# Fitting a nanobody to the chaperone SycN

An aspartate projects from a helix of SycN, a type III secretion chaperone from a gammaproteobacterium, offering a charged foothold beside a largely greasy surface. The starting nanobody met it with CDR2 and laid CDR3 across the neighboring leucines. Nothing here was measured: every structure and every effect on binding is a prediction.

Target sequence: MIEPGPDWWRAALADFGAGLGFADARAWTGDVLNLAVEEGKYLIDVERTGETVVLAVLRRAPVAEVEAKARLLLRATGFEHDHPFFLQAGLKGADVLVLAARVERAQSRGLFDALGLILGIYADMGL

Starting nanobody: QVQLQESGGGLVQAGGSLRLSCAASGITSPINLMAWYRQTPGKQRERIAIITFSGLPSYVDSVKGRFTISRDDAKNTMYLQMNSLIPEDTAVYYCNLLILRRLNPNPFWGRGTQVTVSS

Predicted structure:
Amino acid sequence: MIEPGPDWWRAALADFGAGLGFADARAWTGDVLNLAVEEGKYLIDVERTGETVVLAVLRRAPVAEVEAKARLLLRATGFEHDHPFFLQAGLKGADVLVLAARVERAQSRGLFDALGLILGIYADMGL
Amino acid sequence: QVQLQESGGGLVQAGGSLRLSCAASGITSPINLMAWYRQTPGKQRERIAIITFSGLPSYVDSVKGRFTISRDDAKNTMYLQMNSLIPEDTAVYYCNLLILRRLNPNPFWGRGTQVTVSS
Repeated sequence: MIEPGPDWWRAALADFGAGLGFADARAWTGDVLNLAVEEGKYLIDVERTGETVVLAVLRRAPVAEVEAKARLLLRATGFEHDHPFFLQAGLKGADVLVLAARVERAQSRGLFDALGLILGIYADMGL
Repeated sequence: QVQLQESGGGLVQAGGSLRLSCAASGITSPINLMAWYRQTPGKQRERIAIITFSGLPSYVDSVKGRFTISRDDAKNTMYLQMNSLIPEDTAVYYCNLLILRRLNPNPFWGRGTQVTVSS
């Protein structure tokens, strides 16, 4: 059963988009948001299911470096137990790193915080 | 133009405390992530604490329970309270900000401040 987007979700999307500098973020609707950054260098996917939201950042890595970068990503998510979000790391295809955060409704600035954290982890790896 | 100024470093005896500050100027958009790094002689720079936009902190194990990161958005300033200092905490401490501009991450670094913990 799919419920329509509740007021808290519309407010969360508007807050997220405004924090990123999108003037029209109050018009964003639906349960899925896809944003491409720097001609596809980063892809930001946000999906709501019920009161849980997954924010994922996909980042292409050079094929020669991808295994090393994937190991760093796994360490950053598997051994840092006090991150404020539950983080999951993955690899899509041969060379696309995925880092996702689970954001609960109760985390009111959660999308903006989660994006900053994920991009910070990538930046710390040289990405 | 974003500029960062660290302060509060110095010499302290083991068991003592210091409070580091990082004041940012030229901020025209929200700061997505703030962090403290440190670098000891002969080692790579290490991120030891972060704080998110809304104030959620995370720490590496070696400083948990002893160090506290905080931010004051009205002053665009980040703090690191360092308690129970040990000689292994001796390092240059750097502040780091991440600001998103049109979804592009833009890191900014301070010049660093020396902390020396004597036994």

Residues are numbered sequentially along each chain, not by an antibody scheme. All changes were in the binder, and each trial was compared with the parent, the best design up to that point.

## Trial 1: Positions 57 and 105

Changing proline 57 to threonine and proline 105 to leucine seemed to enhance predicted affinity greatly, and the variant became the parent. In CDR3, Pro105 had only grazed the target's Tyr42. Leucine packed against target Glu38, Tyr42 and Leu119 and made a backbone hydrogen bond to Glu38, suggesting a benefit from both a longer hydrophobic side chain and the amide hydrogen that proline lacks. Position 57 in CDR2 remained marginal, though its contribution was not isolated.

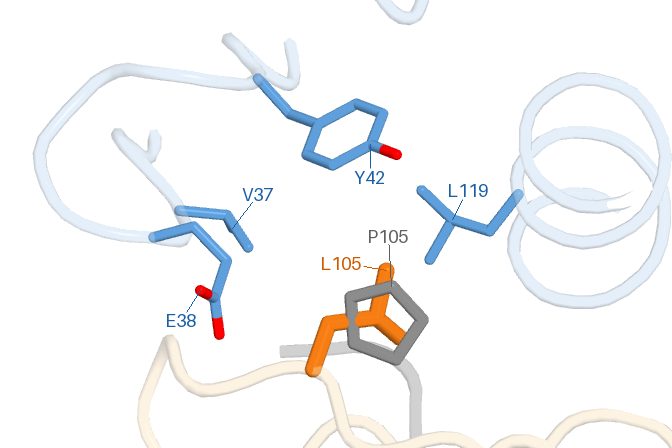
Proline 105 to leucine near target Val37, Glu38, Tyr42 and Leu119, with the old side chain gray, the new one orange and target residues blue. Only one of the repeated predictions is pictured each time, with dashes for its possible hydrogen bonds; the text counts only contacts that most of the models share.

## Trial 2: Positions 101 and 104

For arginine 101 to tyrosine with asparagine 104 to arginine, the computed effect was favorable, and both CDR3 changes were carried forward. Arg101 had rested on the target's Gly21, whereas tyrosine covered Leu20 too. A flat ring can lie well on the exposed backbone around a glycine. Arg104, like the asparagine, only brushed target Glu38, although its charge suited that acidic neighbor.

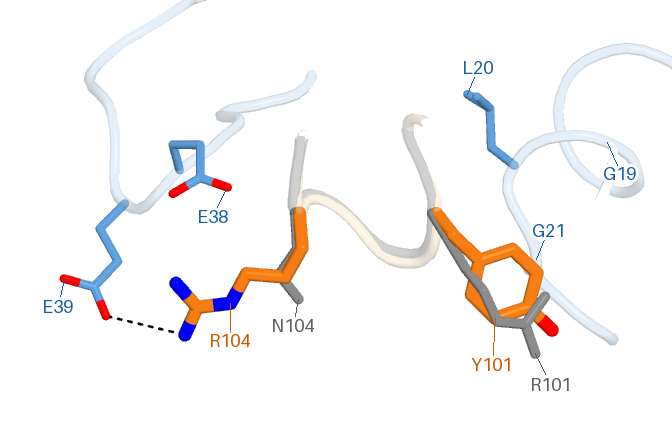
Arginine 101 to tyrosine and asparagine 104 to arginine, with target Leu20, Gly21, Glu38 and Glu39.

## Trial 3: Positions 101 and 105

The variant with tyrosine 101 to asparagine and leucine 105 to serine was predicted to bind far less strongly and was discarded. Asn101 hardly reached the target's Leu20 and Gly21. Ser105 kept the backbone bond to target Glu38 but lost Tyr42 and Leu119. Small polar side chains had thus replaced hydrophobic cover in both places, and the surviving bond was apparently not enough.

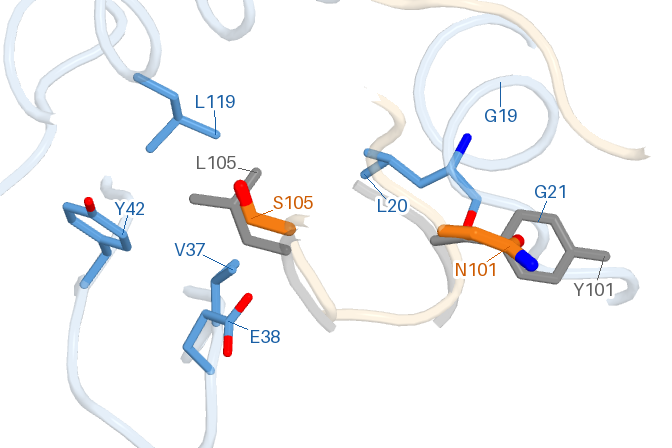
Leucine 105 to serine and tyrosine 101 to asparagine, with target Leu20, Gly21, Glu38, Tyr42 and Leu119.

## Trial 4: Positions 30 and 102

When proline 30 to serine and arginine 102 to serine were introduced, modelled binding loosened, so the parent stayed. In CDR1, proline had packed on the target's Gly19 and Phe112, which serine merely skimmed. Ser102 preserved the main-chain hydrogen bond with target Leu20 but gave up arginine's contact with Gly21. Either loss of packing could have been responsible.

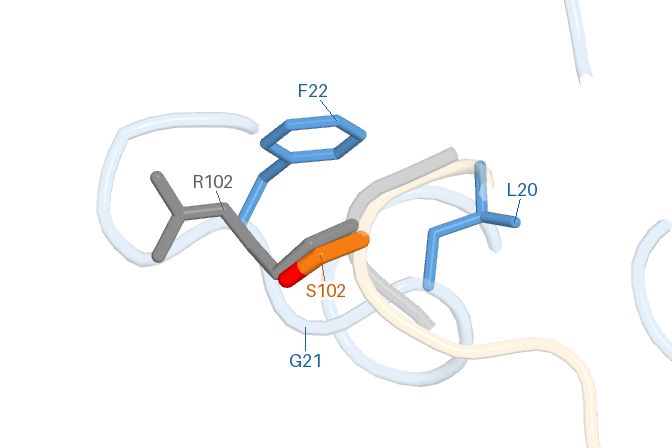
Arginine 102 to serine beside target Leu20, Gly21 and Phe22.

## Trial 5: Positions 53 and 100

Changing phenylalanine 53 to tryptophan and leucine 100 to tryptophan hurt predicted binding badly, and neither was kept. Trp100 retained leucine's contacts with the target's Leu20, Val37, Leu115 and Leu119, adding Phe112 and a hydrogen bond to the Leu20 backbone. But Trp53 lost target Arg109, and the binder's framework Arg47 came away from target Gly120 and Asp124. The extra bulk may have disturbed the seating of the whole nanobody.

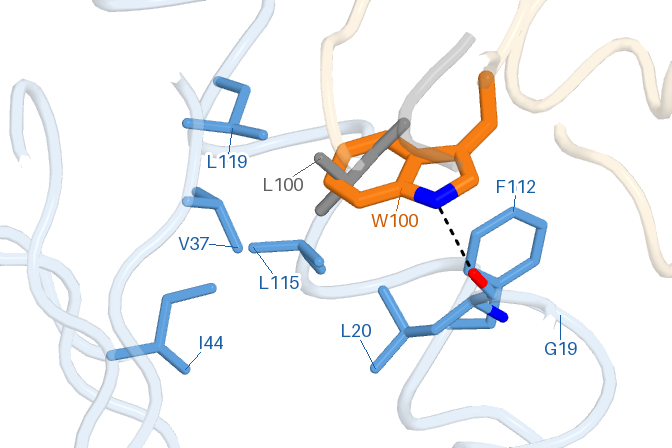
Leucine 100 to tryptophan among target Leu20, Val37, Phe112, Leu115 and Leu119.

## Trial 6: Positions 54 and 56

With serine 54 to arginine and leucine 56 to methionine, the binder was expected to bind about the same, and the parent stood. Arg54 gave up serine's side-chain hydrogen bond to the target's Asp113. It gained a salt bridge to target Asp15 and a bond to the Arg109 backbone, but sat near that arginine's like charge. Met56 kept target Pro84 and Phe85 while losing Asp113. Gains and losses plausibly cancelled.

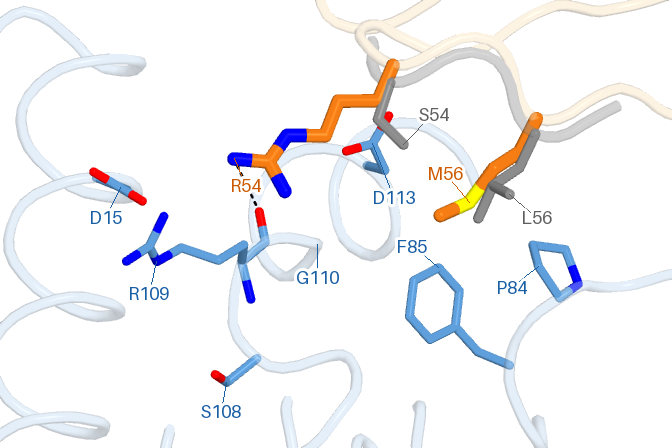
Serine 54 to arginine and leucine 56 to methionine, with target Asp15, Pro84, Phe85, Arg109 and Asp113.

## Trial 7: Positions 33 and 54

Leucine 33 to valine with serine 54 to phenylalanine seemed to diminish predicted affinity sharply, and the pair was dropped. Val33 in CDR1 still lay on the target's Gly116. Phe54 kept the backbone bond to target Asp113 but lost the hydroxyl bond and the packing on Arg109. Unlike arginine, it offered no polar replacement, and a nonpolar ring against a carboxylate was a likely liability, though valine may have contributed.

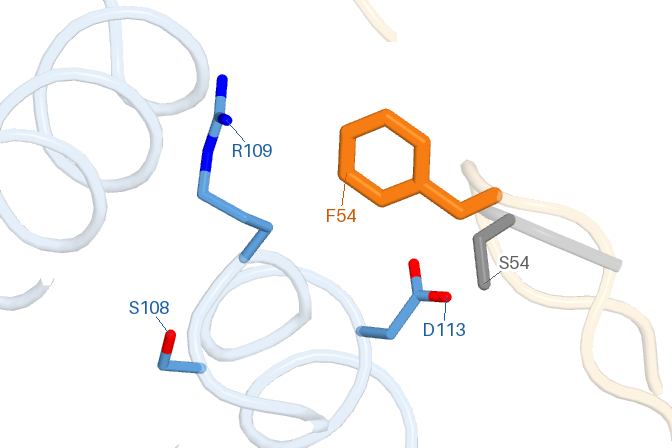
Serine 54 to phenylalanine beside target Ser108, Arg109 and Asp113.

## Trial 8: Positions 98 and 104

The computed effect of leucine 98 to valine with arginine 104 to lysine was strongly unfavorable, leaving the parent in place. Leu98 in CDR3 had packed on the target's Leu119, whereas the shorter valine made no lasting contact. Lys104 formed a salt bridge with target Glu39, and binder Arg47 another with target Asp124. These ion pairs, probably competing with water, did not appear to repay the lost hydrophobic contact.

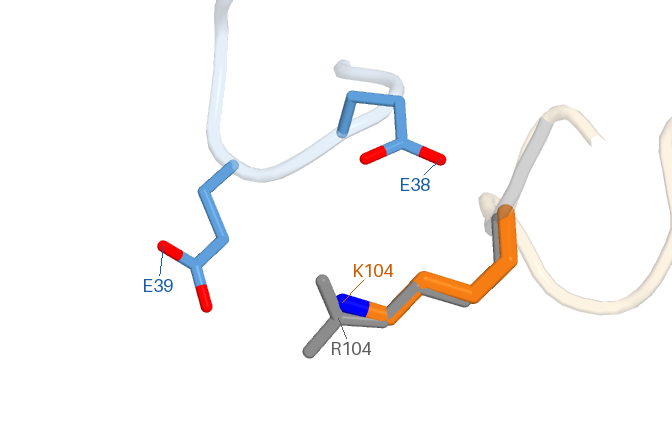
Arginine 104 to lysine near target Glu38 and Glu39.

## Trial 9: Positions 53 and 98

The variant with phenylalanine 53 to leucine and leucine 98 to isoleucine was modelled as binding much less strongly and was set aside. Leu53 kept phenylalanine's contacts with the target's Arg109, Phe112 and Asp113, though without an aromatic face. Ile98 only grazed target Leu119, Gly120 and Ala123. As with valine, branching close to the backbone seemed a poor way to reach Leu119.

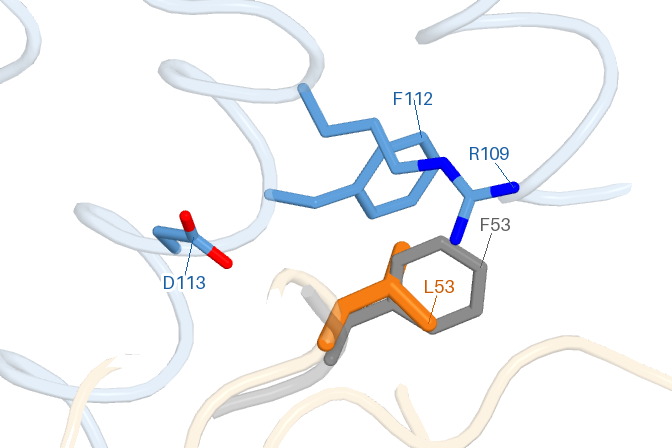
Phenylalanine 53 to leucine against target Arg109, Phe112 and Asp113.

## Trial 10: Positions 56 and 101

Introducing leucine 56 to tyrosine and tyrosine 101 to isoleucine gave looser predicted binding, so neither was retained. Tyr56 made hydrogen bonds to the target's Asp82 and His83 and kept Pro84, but left Phe85 and Asp113. Ile101 lost target Gly21 and scarcely met Leu20. The new polar contacts apparently failed to offset the packing surrendered.

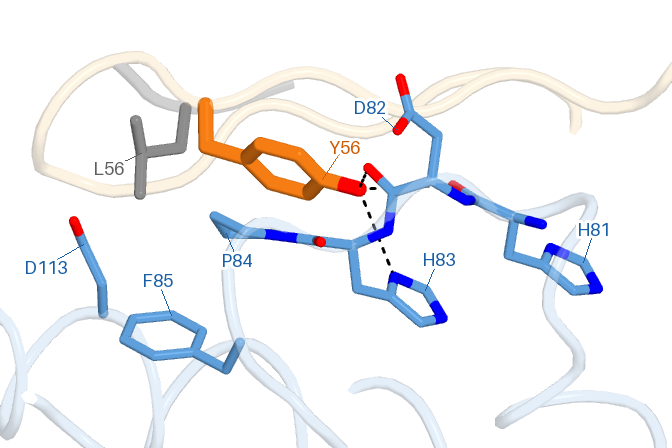
Leucine 56 to tyrosine with target Asp82, His83, Pro84, Phe85 and Asp113.

## Trial 11: Positions 53 and 103

Changing phenylalanine 53 to leucine and leucine 103 to phenylalanine seemed to hurt modelled binding, and the parent was kept. This time Leu53 lost the target's Arg109. In CDR3, Phe103 held target Phe22 and the main-chain bond with Glu38, but lost the strand residues Leu35 and Val37. The rigid ring may have been unable to settle where leucine had.

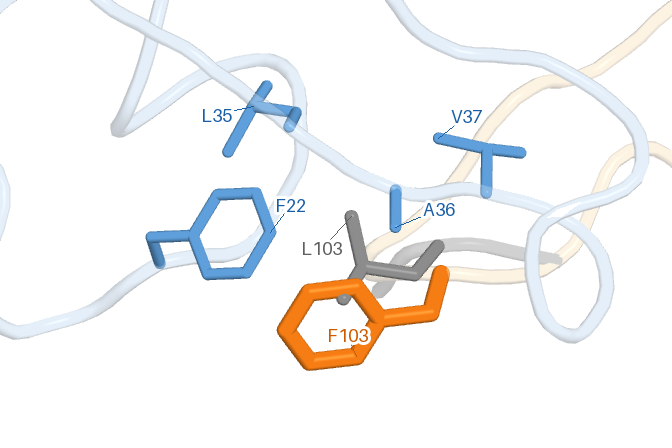
Leucine 103 to phenylalanine beside target Phe22, Leu35 and Val37.

## Trial 12: Positions 32 and 107

With asparagine 32 to methionine and proline 107 to valine, the binder was predicted to bind better and became the parent. Asn32 in CDR1 had packed only on the target's Phe112. Methionine, flexible and nonpolar, extended along that helix to Leu115 and Gly116, although CDR3 shed some contact with target Leu35 and Leu119. Neither residue at 107 engaged the target steadily, so methionine was the likelier cause, but an effect of valine on loop shape remained possible.

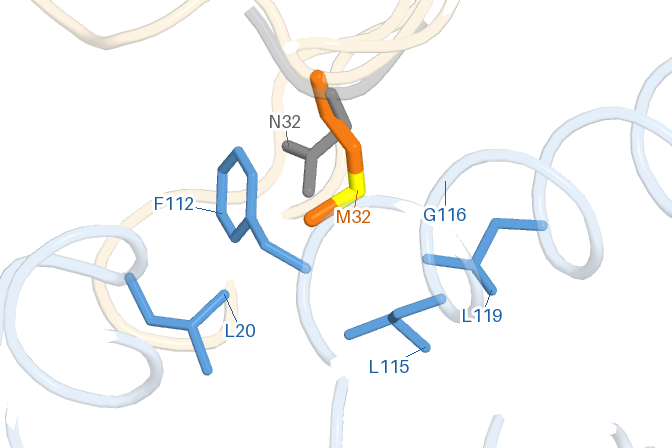
Asparagine 32 to methionine along target Phe112, Leu115 and Gly116.

## Trial 13: Positions 32 and 101

Methionine 32 to histidine with tyrosine 101 to glutamine appeared to lower computed affinity, and the variant was dropped. His32 reached only the target's Phe112, much as asparagine had, and Gln101 made just glancing contact with target Gly19, Leu20 and Gly21. The result fitted a preference for a long nonpolar side chain at 32, without isolating it.

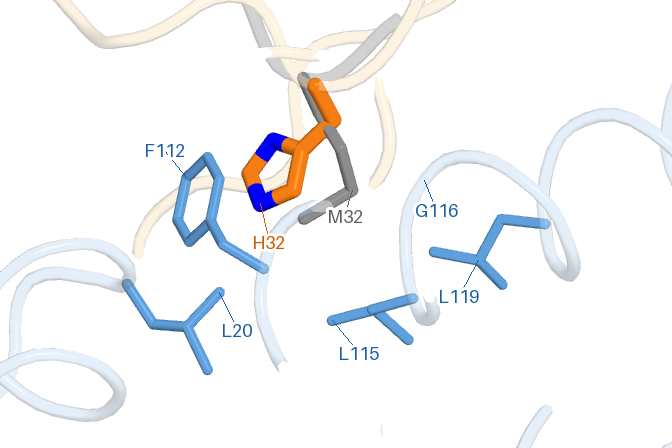
Methionine 32 to histidine near target Phe112, Leu115 and Gly116.

## Trial 14: Positions 30 and 101

The predicted effect of proline 30 to histidine with tyrosine 101 to alanine was roughly neutral, so the parent remained. His30 traded the target's Phe112 for packing on Gly19 and a hydrogen bond to the Ala18 backbone. Ala101 lost all steady contact. Either histidine compensated or tyrosine mattered less than earlier trials had suggested; the ring was evidently not indispensable.

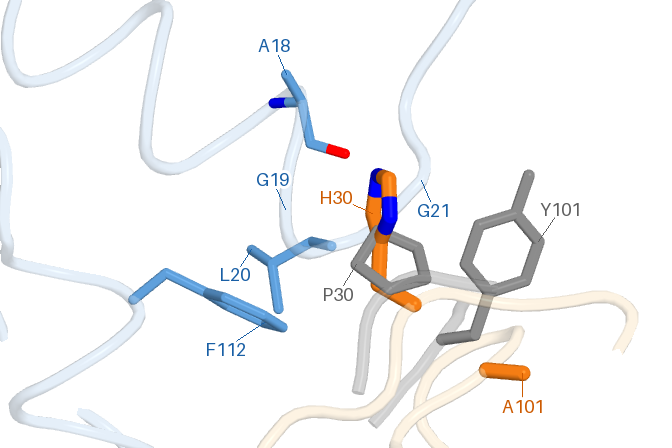
Proline 30 to histidine and tyrosine 101 to alanine, with target Ala18, Gly19, Leu20, Gly21 and Phe112.

## Trial 15: Positions 33 and 103

The variant with leucine 33 to serine and leucine 103 to isoleucine was expected to bind less strongly and was not kept. Ser33 still touched the target's Gly116. Ile103 retained the main-chain bond with target Glu38 but came off Phe22 and Val37, and the binder's framework Tyr37 lost its hydrogen bond to target Asp124. Isoleucine's shape plausibly cost packing, though serine may have shared the blame.

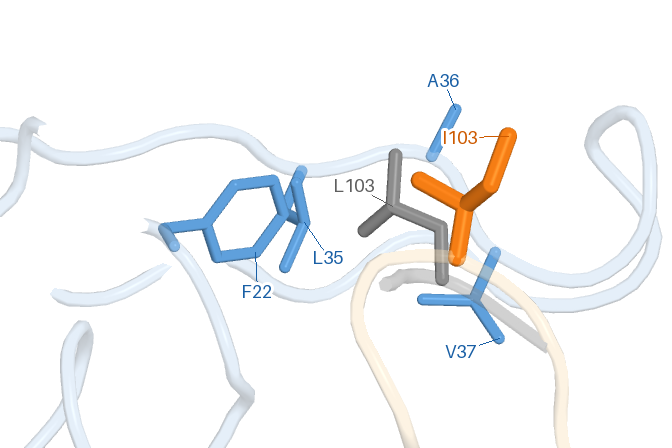
Leucine 103 to isoleucine near target Phe22, Leu35 and Val37.

## Trial 16: Positions 58 and 101

On introducing serine 58 to glutamine and tyrosine 101 to phenylalanine, modelled binding held about steady, and the parent stayed. Phe101 covered the target's Leu20 and Gly21 as tyrosine had, suggesting little need for the hydroxyl. In CDR2, where serine had hardly met the target, Gln58 hydrogen-bonded to target His83 and the His81 backbone, with no evident net benefit.

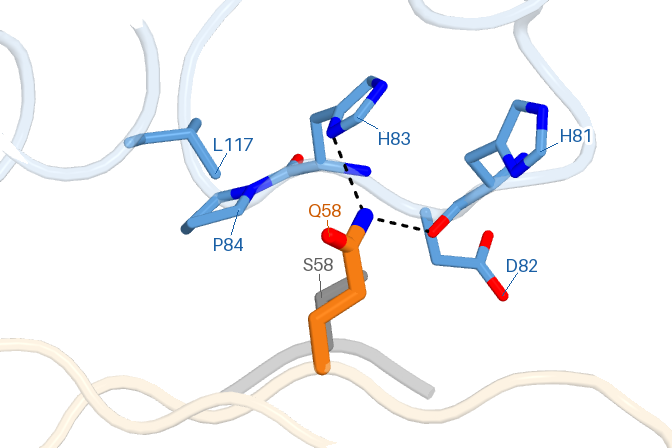
Serine 58 to glutamine beside target His81, Asp82, His83 and Pro84.

## Trial 17: Positions 100 and 103

Changing leucine 100 to isoleucine and leucine 103 to isoleucine hurt predicted binding, and both were rejected. Ile100 kept the target's Leu20 and Val37 but lost Leu115, while Ile103 again left target Phe22 and Val37. Since the side chains were isomers of the originals, the result pointed to shape rather than hydrophobicity alone.

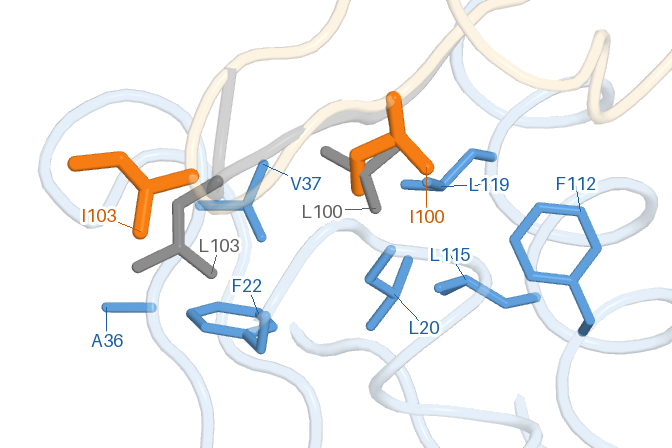
Leucine 100 to isoleucine and leucine 103 to isoleucine, with target Leu20, Phe22, Val37 and Leu115.

## Trial 18: Positions 57 and 103

With threonine 57 to tyrosine and leucine 103 to lysine, the binder was computed to bind about the same, and the parent was retained. Tyr57, like threonine, only skimmed the target's Asp82 and Pro84. Lys103 preserved leucine's packing on target Phe22 and Val37 and the main-chain bond with Glu38. Its flexible carbon chain presumably did what isoleucine and phenylalanine could not.

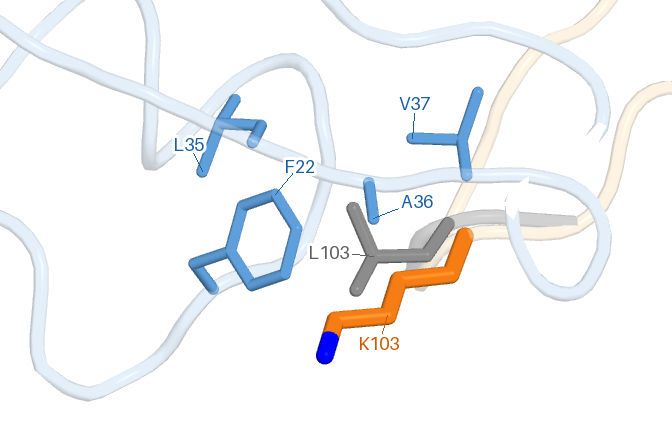
Leucine 103 to lysine against target Phe22, Leu35 and Val37.

## The resulting design

The best design came from trial 12 and carried Met32, Thr57, Tyr101, Arg104, Leu105 and Val107. It was predicted to bind far better than the starting nanobody, with a confidently modelled interface in which Arg104 formed a salt bridge with target Glu38.

Final nanobody: QVQLQESGGGLVQAGGSLRLSCAASGITSPIMLMAWYRQTPGKQRERIAIITFSGLTSYVDSVKGRFTISRDDAKNTMYLQMNSLIPEDTAVYYCNLLILYRLRLNVFWGRGTQVTVSS

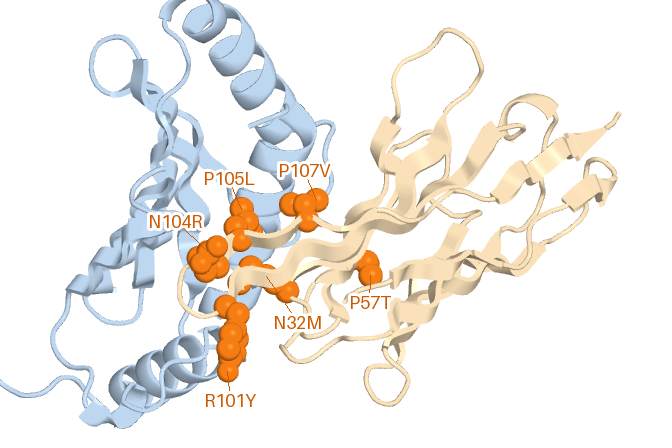
The whole final complex, with the target pale blue, the binder pale orange and side chains that differ from the start as orange spheres.

## What this target wants from a binder

Because the changes came in pairs, each preference is an inference. The predictions favored well-shaped hydrophobic cover of the target's Leu20, Phe22, Val37, Tyr42, Phe112, Leu115 and Leu119. In the binder, that meant leucine at 98, 100 and 105, methionine at 32, and leucine or a flexible chain such as lysine at 103. Backbone hydrogen bonds from 102, 103 and 105 tied CDR3 to target Leu20 and Glu38.

Around the target's Asp113, the predictions favored keeping the binder's Thr52, Phe53 and a hydrogen-bonding side chain at 54, with leucine or methionine at 56 against target Pro84 and Phe85. Framework Tyr37 and Arg47 held the helix at target Asp124 and Gly120. An aromatic residue suited binder position 101 without being essential, and 57 and 58 appeared tolerant.

The predictions argued against valine or isoleucine in place of the CDR3 leucines tested, tryptophan at 53 and 100 together, phenylalanine at 54, and serine at 105. New hydrogen bonds or salt bridges brought no predicted gain when they came at the expense of close packing on that hydrophobic core.